The target was a DUF3853 family protein from Microbulbifer.

Target sequence: MRPINQKQPINPQFLYRASECARLFGVSLTTWWRWSSSGKTKRGVRLAPRIIVWEGEYLLELKHKLITCEEDC

Starting minibinder sequence: SMNFSDETLMYIAAGAFLGMREGGEKERKKYMKIIKKVAKKIFGPDFEMTKENWEMIESMRQEVLEMDEEKAKALAEEVLNQ

Co-folded model of the target and the binder:
């Protein structure tokens, strides 16, 4: 698997906040929350009332899905 | 009007949350209206303030305030005062 030279590699064991997810996928924070609200991504895991995170393993699967769906998107 | 970029809308919502906590009752009601308008602008007209959606918005607010609280305050006050 080729490393992501322009972006930090996703660690499957790590938990990522929305701003970090947006940076990893090269989208705005607003786009990331819009994806979560509309179901393009899952809504994340609630660690506390104001803290929602996504698992790195999920983000890797999502990235693979989006890359393979590139022509249809 | 709410004819702002998506990024600016997020800052307005975050600042409105801060204003709600620190303002009087009249300002609090106005800021709540602003938050609801912004949420529908970002997420669509069918967006409702359910418990889960409110929790999502609170997380979004927290991250925006960590980025630039003073910008959020200024934009929310600008919208409040029109």
């Amino acid at each position: 698997m080729r490393p992501i030279n322009q972006k930090q590699p996703i660690n499957p064991q790590f938990l990522y906040r929305a701003s970090e997810c947006a940076r990893l996928f090269g989208v705005s924070l607003t786009t990331w929350w819009r994806w979560s609200s509309s179901g393009k991504t899952k809504r994340g895991v609630r660690l506390a009332p104001r803290i929602i995170v996504w698992e790195g393993e999920y983000l890797l699967e999502l990235k693979h899905k989006l890359i393979t769906c590139e022509e249809d998107c | 009007s709410m004819n702002f970029s998506d990024e600016t809308l997020m800052y307005i919502a975050a600042g409105a949350f801060l204003g709600m906590r620190e303002g009087g009752e009249k300002e609090r009601k106005k800021y709540m209206k602003i938050i609801k308008k912004v949420a529908k602008k970002i997420f669509g007209p069918d967006f409702e303030m359910t418990k889960e959606n409110w929790e999502m918005i609170e997380s979004m607010r927290q991250e925006v305030l960590e980025m630039d609280e003073e910008k959020a305050k200024a934009l929310a006050e600008e919208v409040l005062n029109q």

Every structure here was computed rather than measured, as was every verdict on whether a mutation strengthened, weakened or preserved binding.

## Candidate 1

We begin with a mutation of the binder's glutamate 63 to arginine. From helix 3, the glutamate had formed a salt bridge with the target's Arg17 and hydrogen bonds to Ser19 and the backbone of Ala18 and Ser19.

This candidate was predicted to bind far worse, and the starting design remained the baseline. No reliable pose emerged. Reversing the charge probably turned attraction to the target's Arg17 into repulsion, while also removing the oxygens that accepted those hydrogen bonds.

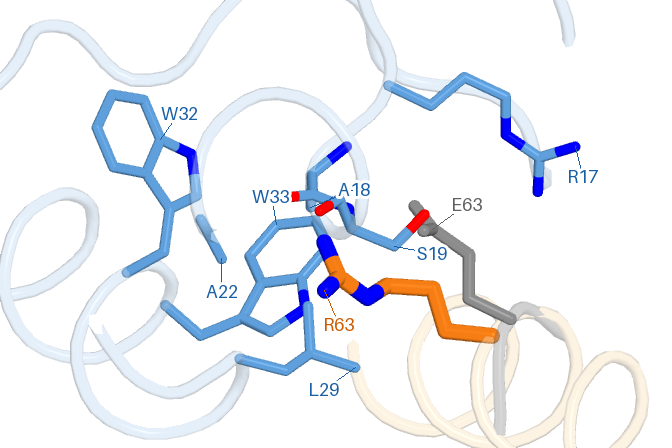
Binder glutamate 63 (gray) to arginine (orange), overlaid on the earlier pose, with target residues including Arg17, Ala18 and Ser19 in blue. The close-ups each come from a single predicted structure, whose polar contacts are dashed; only those that persist from model to model count as bonds in the text.

## Candidate 2

Next came glutamate 7 to lysine in helix 1, with methionine 60 to arginine and valine 64 to isoleucine in helix 3. The methionine had rested against the target's Trp33, while the glutamate and valine had only grazed its Thr30 and Leu29, respectively.

Predicted affinity decreased sharply, and the baseline stood. The binder could not be placed with confidence. Putting a charge into a hydrophobic contact was a plausible cause, although the three mutations were not separated.

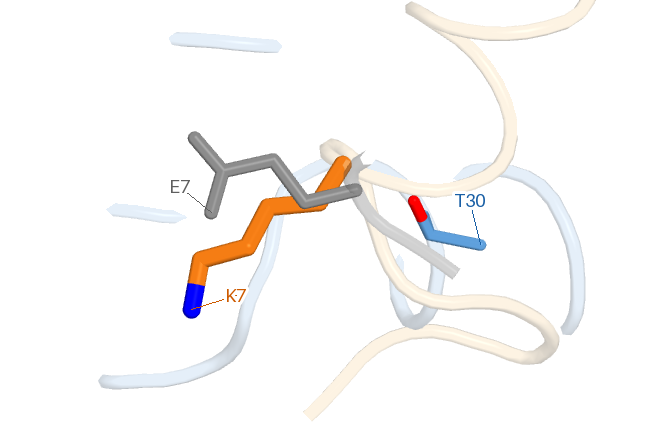
Glutamate 7 to lysine, overlaid on the earlier pose beside the target's Thr30.

## Candidate 3

This candidate combined glutamate 7 to leucine, phenylalanine 43 to tyrosine and glutamate 58 to aspartate. The phenylalanine, in helix 2, had nestled against the target's Trp33, Arg34 and Ser37. Binder Glu7 had brushed target Thr30, and binder Glu58, in helix 3, had skimmed target Pro49 and Arg50.

The combination was far inferior by the score and was dropped. With no trustworthy pose, contacts could not explain the loss.

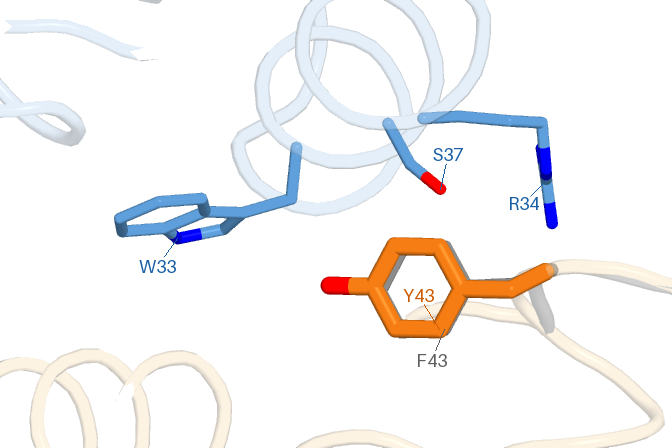
Phenylalanine 43 to tyrosine, overlaid on the earlier pose with the target's Trp33, Arg34 and Ser37.

## Candidate 4

Here the mutations were isoleucine 42 to leucine in helix 2 and glutamine 62 to glutamate in helix 3. The isoleucine's backbone had hydrogen-bonded to the target's Arg34, and the glutamine had made glancing contact with its Arg17 and Arg50.

Predicted binding was improved, and both mutations entered the baseline. Leucine kept the backbone bond, and glutamate settled against target Arg50. Either that closer contact or a better fit of the leucine could have been responsible.

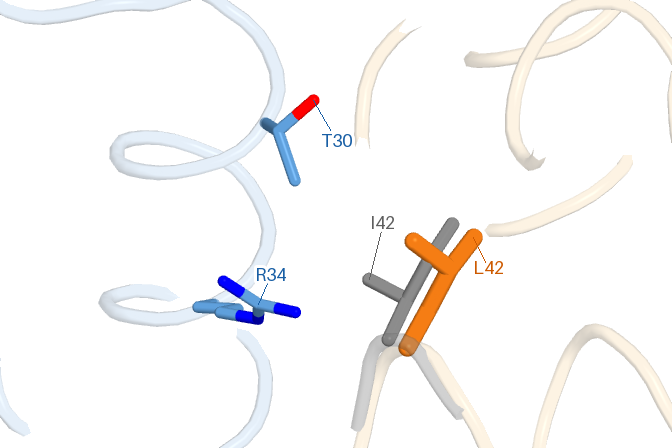
Isoleucine 42 to leucine, near the target's Thr30 and Arg34.

## Candidate 5

Three helices changed at once, with phenylalanine 17 to tyrosine in helix 1, arginine 61 to serine in helix 3 and glutamate 78 to lysine in helix 4. The arginine had sat close to the target's similarly charged Arg50. The other two had made no lasting target contact.

Predicted affinity increased greatly, so all three were carried forward. The new tyrosine hydrogen-bonded to target Arg50, while the serine and lysine had no steady partner on the target. A reasonable reading is that Arg50 lost a repelling neighbour and gained a welcoming one, though no single mutation can take the credit.

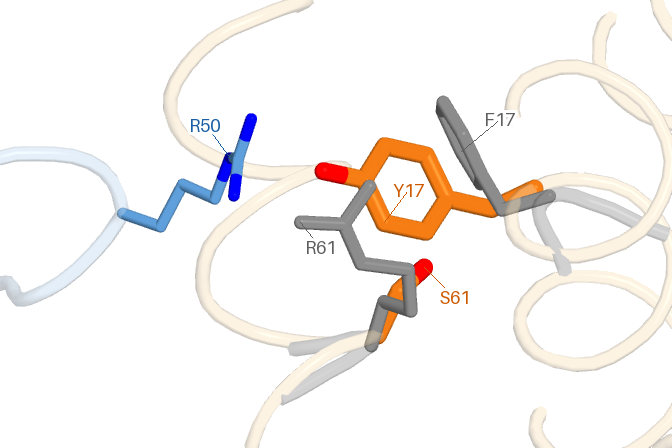
Phenylalanine 17 to tyrosine and arginine 61 to serine, with the target's Arg50.

## Candidate 6

The next mutation was asparagine 53 to tyrosine, in helix 3, where the asparagine had hydrogen-bonded to the target's Arg43.

It was predicted to bind worse and was set aside. Yet the tyrosine lay against the target's Ser37 and Arg43 and hydrogen-bonded to both. The richer contacts did not explain the outcome.

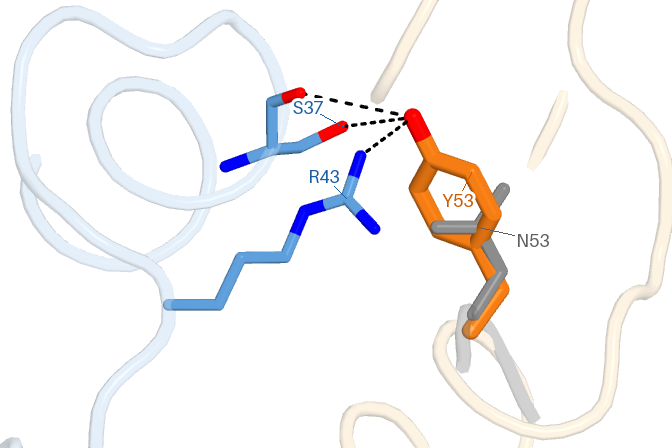
Asparagine 53 to tyrosine, beside the target's Ser37 and Arg43.

## Candidate 7

Nearby in helix 3 came glutamate 52 to tyrosine and glutamate 55 to isoleucine. The first glutamate had leaned on the target's Arg43, and the second had formed a salt bridge with its Arg46.

Predicted binding was reduced, and the baseline held. Both replacements still touched their arginines and also reached target Ile52, and the tyrosine hydrogen-bonded to the backbone of target Gly44. But the salt bridge vanished, as did the bond from binder Asn53 to target Arg43. Hydrophobic contact apparently made a poor substitute for charge on this basic patch.

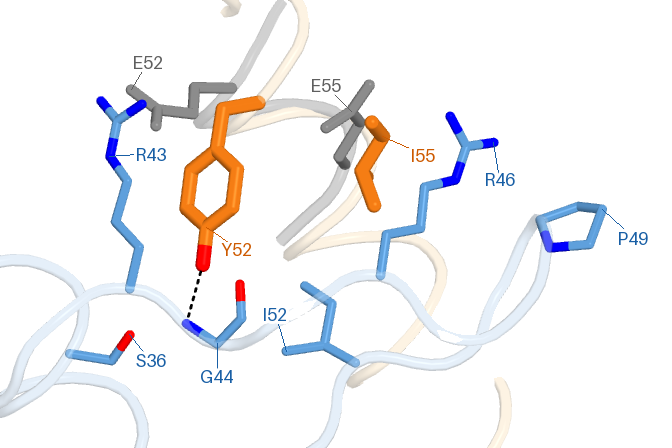
Glutamate 52 to tyrosine and glutamate 55 to isoleucine, with the target's Arg43, Gly44, Arg46 and Ile52.

## Candidate 8

This candidate paired phenylalanine 43 to aspartate with glutamate 63 to leucine. The ring had lain against the target's Trp33, Arg34 and Ser37, while the glutamate had paired with its Arg17 and hydrogen-bonded to its Ser19.

By the score it was far inferior, and neither mutation was kept. There was no dependable pose to inspect. Both swaps plausibly mismatched their surroundings, placing a charge beside a tryptophan and a hydrocarbon among polar partners.

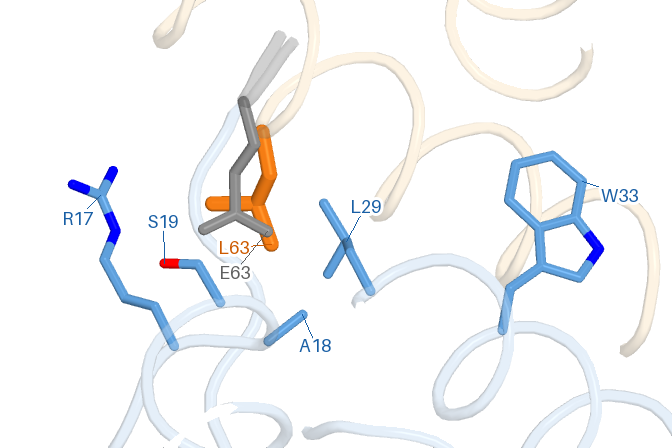
Glutamate 63 to leucine, overlaid on the earlier pose near the target's Arg17, Ala18 and Ser19.

## Candidate 9

Phenylalanine 43 to tyrosine now appeared alone, adding a hydroxyl to the ring that met the target's Trp33, Arg34 and Ser37.

Predicted affinity decreased, so phenylalanine stayed. Tyrosine touched the same residues without gaining a hydrogen bond to the target. Perhaps its hydroxyl lost access to water and received nothing in return.

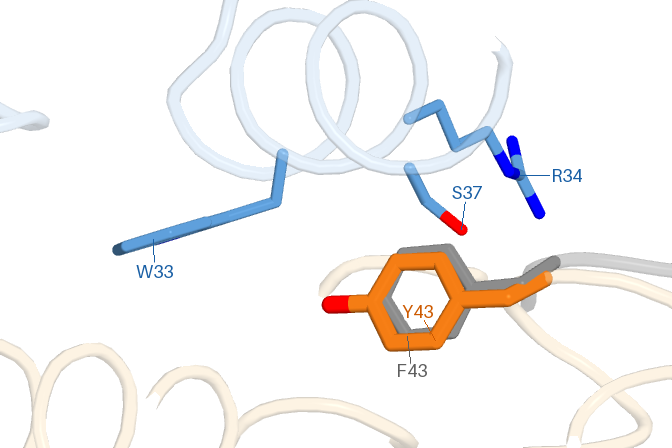
Phenylalanine 43 to tyrosine, against the target's Trp33, Arg34 and Ser37.

## Candidate 10

Then came methionine 60 to phenylalanine, replacing a flexible helix 3 side chain that had rested on the target's Trp33.

This candidate was predicted to bind far worse and was discarded. The ring kept that contact and also reached the target's Ala18, Leu29 and Trp54. Those additions did not account for the loss, though a rigid, bulky ring may have crowded a space to which methionine could adapt.

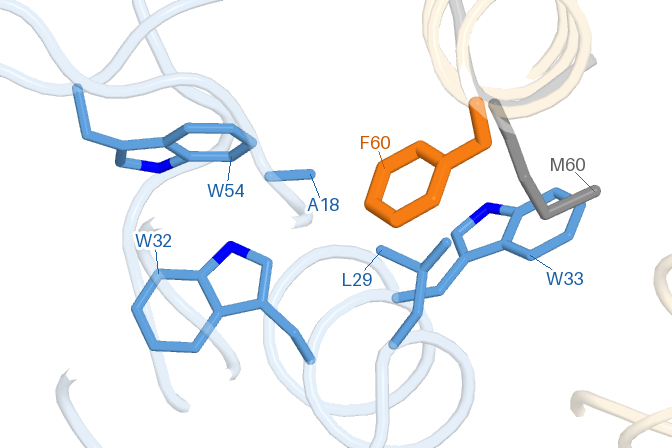
Methionine 60 to phenylalanine, among the target's Ala18, Leu29, Trp33 and Trp54.

## Candidate 11

Glutamate 62 to glutamine restored the starting residue at that position. In the baseline, the glutamate had lain along the target's Arg50 and formed a salt bridge with it.

The reversion was superior by the score and became the baseline. Glutamine stayed against Arg50, binder Ser59 gained a hydrogen bond to that arginine's backbone, and binder Glu63 drew against target Ser19. The neutral amide may have let helix 3 seat better. This also hinted that leucine had been the useful part of candidate 4, although the background had since changed.

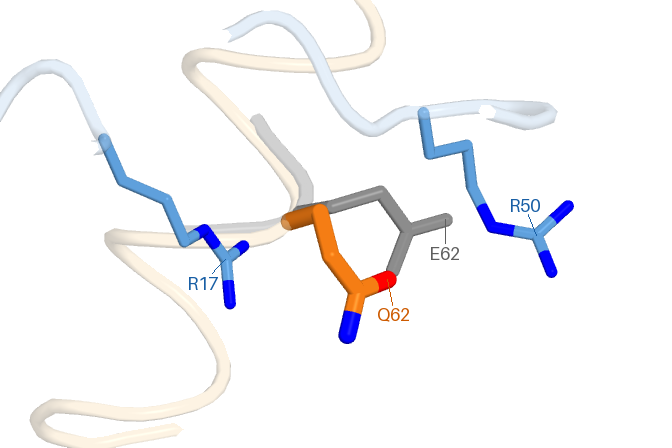
Glutamate 62 to glutamine, with the target's Arg17 and Arg50.

## Candidate 12

Back in helix 2, phenylalanine 43 to histidine altered the ring facing the target's Trp33, Arg34 and Ser37.

Predicted binding was reduced, leaving the baseline in place. Histidine kept Trp33 and hydrogen-bonded to Ser37, but lost Arg34. Elsewhere, binder Met10 reached target Thr30, and binder Glu63 eased away from target Ser19. As with tyrosine, a more polar ring seemed to suit this spot less well.

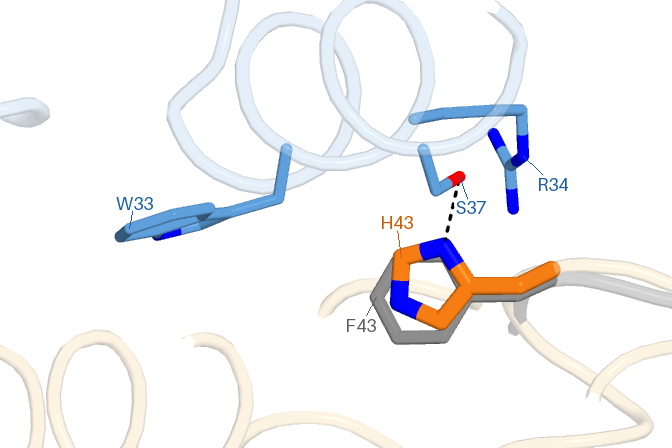
Phenylalanine 43 to histidine, beside the target's Trp33, Arg34 and Ser37.

## Candidate 13

This candidate carried leucine 42 to isoleucine, glutamate 55 to aspartate and glutamine 62 to glutamate. In that order, the old residues had offered a backbone hydrogen bond to the target's Arg34, a salt bridge to its Arg46 and close contact with its Arg50.

It was predicted to bind worse and was not retained. The backbone bond survived, and the shorter aspartate kept its salt bridge but no longer lay against Arg46. Binder Glu62 again paired with target Arg50. That glutamate had already compared poorly with glutamine and probably contributed, but the other mutations' shares were unknown.

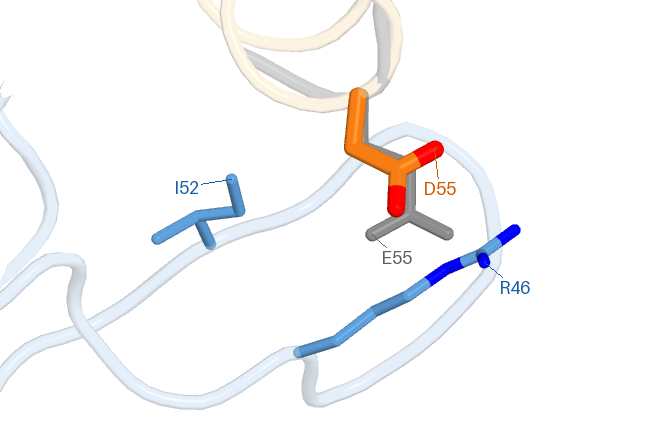
Glutamate 55 to aspartate, near the target's Arg46 and Ile52.

## Candidate 14

Three helix 3 acids changed together: glutamate 52 to glutamine, glutamate 63 to aspartate and glutamate 66 to lysine. The first had formed a salt bridge with the target's Arg43 and the others with its Arg17. Binder Glu63 had also hydrogen-bonded to target Ala18 and Ser19.

Predicted affinity decreased steeply, and the baseline kept its glutamates. Glutamine touched Arg43 without the charge pairing, aspartate retained only the salt bridge, and lysine made no stable contact. The combined loss of charge pairs and hydrogen bonds was the likely cause.

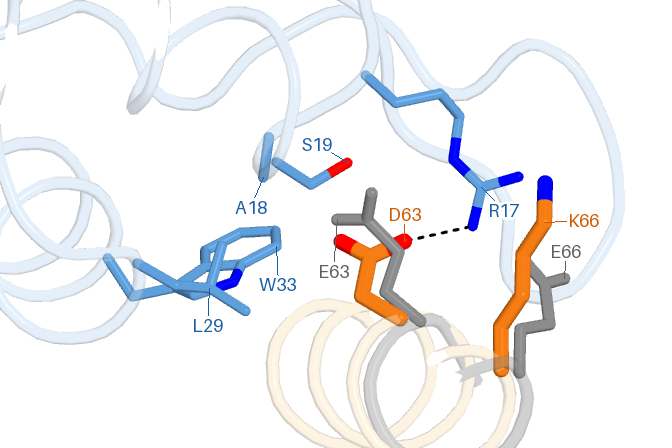
Glutamate 63 to aspartate and glutamate 66 to lysine, with the target's Arg17, Ala18 and Ser19.

## Candidate 15

Glutamate 58 to aspartate and glutamate 63 to aspartate shortened two side chains while preserving their charge. The former had touched the target's Arg50, and the latter had engaged its Arg17, Ala18 and Ser19.

The pair proved inferior by the score and was dropped. Binder Asp58 gained a salt bridge to target Arg50 and a hydrogen bond to its backbone, while binder Tyr17 lost its contact there. Binder Asp63 still paired with target Arg17 and bonded to target Trp33, but let go of Ala18 and Ser19. Side-chain reach seemed to matter as well as charge.

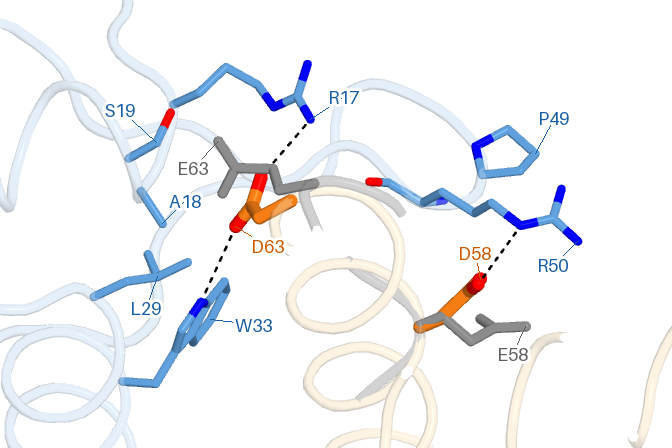
Glutamates 58 and 63 to aspartate, with the target's Arg17, Ala18, Ser19, Trp33 and Arg50.

## Candidate 16

In helix 1, methionine 10 to serine shrank a side chain that had leaned against the target's Leu29.

Predicted binding was essentially unchanged, and the baseline kept methionine. Serine merely brushed target Thr30, and binder Glu63 lost its salt bridge to target Arg17 and its snug contact with target Ser19. The methionine was probably peripheral, though the contacts did not explain why the other losses cost so little.

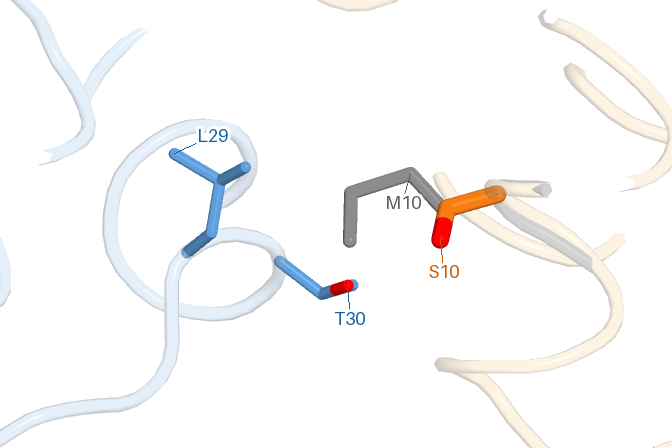
Methionine 10 to serine, near the target's Leu29 and Thr30.

## Candidate 17

Glutamate 58 to aspartate was then made alone, where the glutamate had rested against the target's Arg50.

This candidate was predicted to bind worse, so the baseline stood. Aspartate added a salt bridge, but binder Tyr17 again lost contact with Arg50. The shorter acid may have drawn the arginine away from the ring.

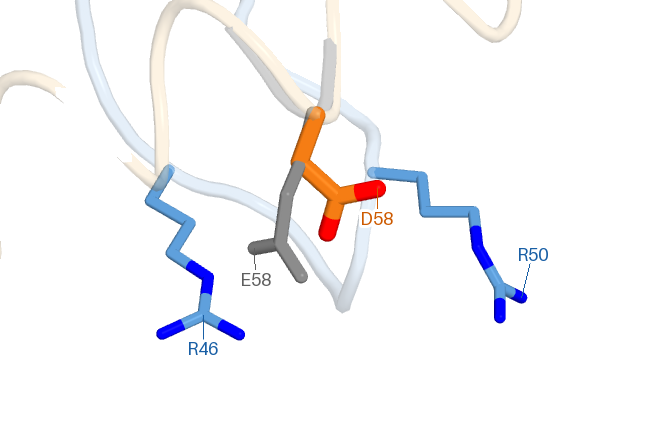
Glutamate 58 to aspartate, with the target's Arg46 and Arg50.

## The resulting design

The best design was candidate 11, predicted to bind far better than the start and modelled with a confident interface. It carried phenylalanine 17 to tyrosine, isoleucine 42 to leucine, arginine 61 to serine and glutamate 78 to lysine.

Final sequence: SMNFSDETLMYIAAGAYLGMREGGEKERKKYMKIIKKVAKKLFGPDFEMTKENWEMIESMSQEVLEMDEEKAKALAEKVLNQ

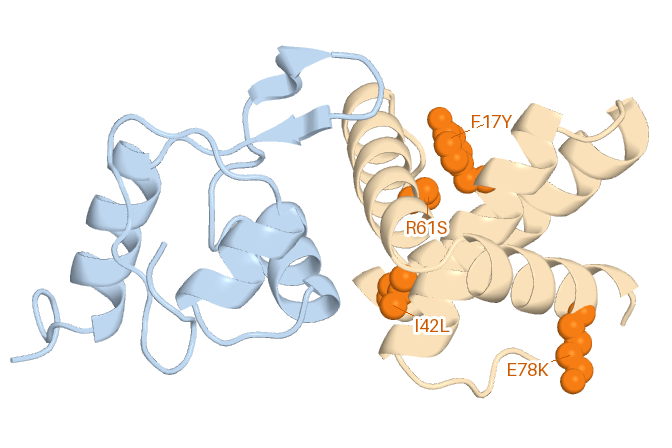
The final complex, with the target pale blue, the binder pale orange and side chains that differ from the start as orange spheres.

So what did this target want? The predictions favored a hydrophobic centre on its Trp33, supplied by the binder's Phe43, Met60 and the untested Met56. Position 43 did best with a nonpolar ring, and position 60 with a flexible, uncharged chain. Around them, they favored binder Glu52 and Asn53 at target Arg43, binder Glu55 at target Arg46, and binder Glu63 and Glu66 at target Arg17, with Glu63 long enough to reach the target's Ala18 and Ser19.

Near target Arg50, the preferred binder set was Tyr17, Glu58 and the neutral Ser61 and Gln62. The predictions argued against positive charges facing the target's arginines, against shortening the interface glutamates, and against assuming that a larger ring or an extra salt bridge would pay for itself.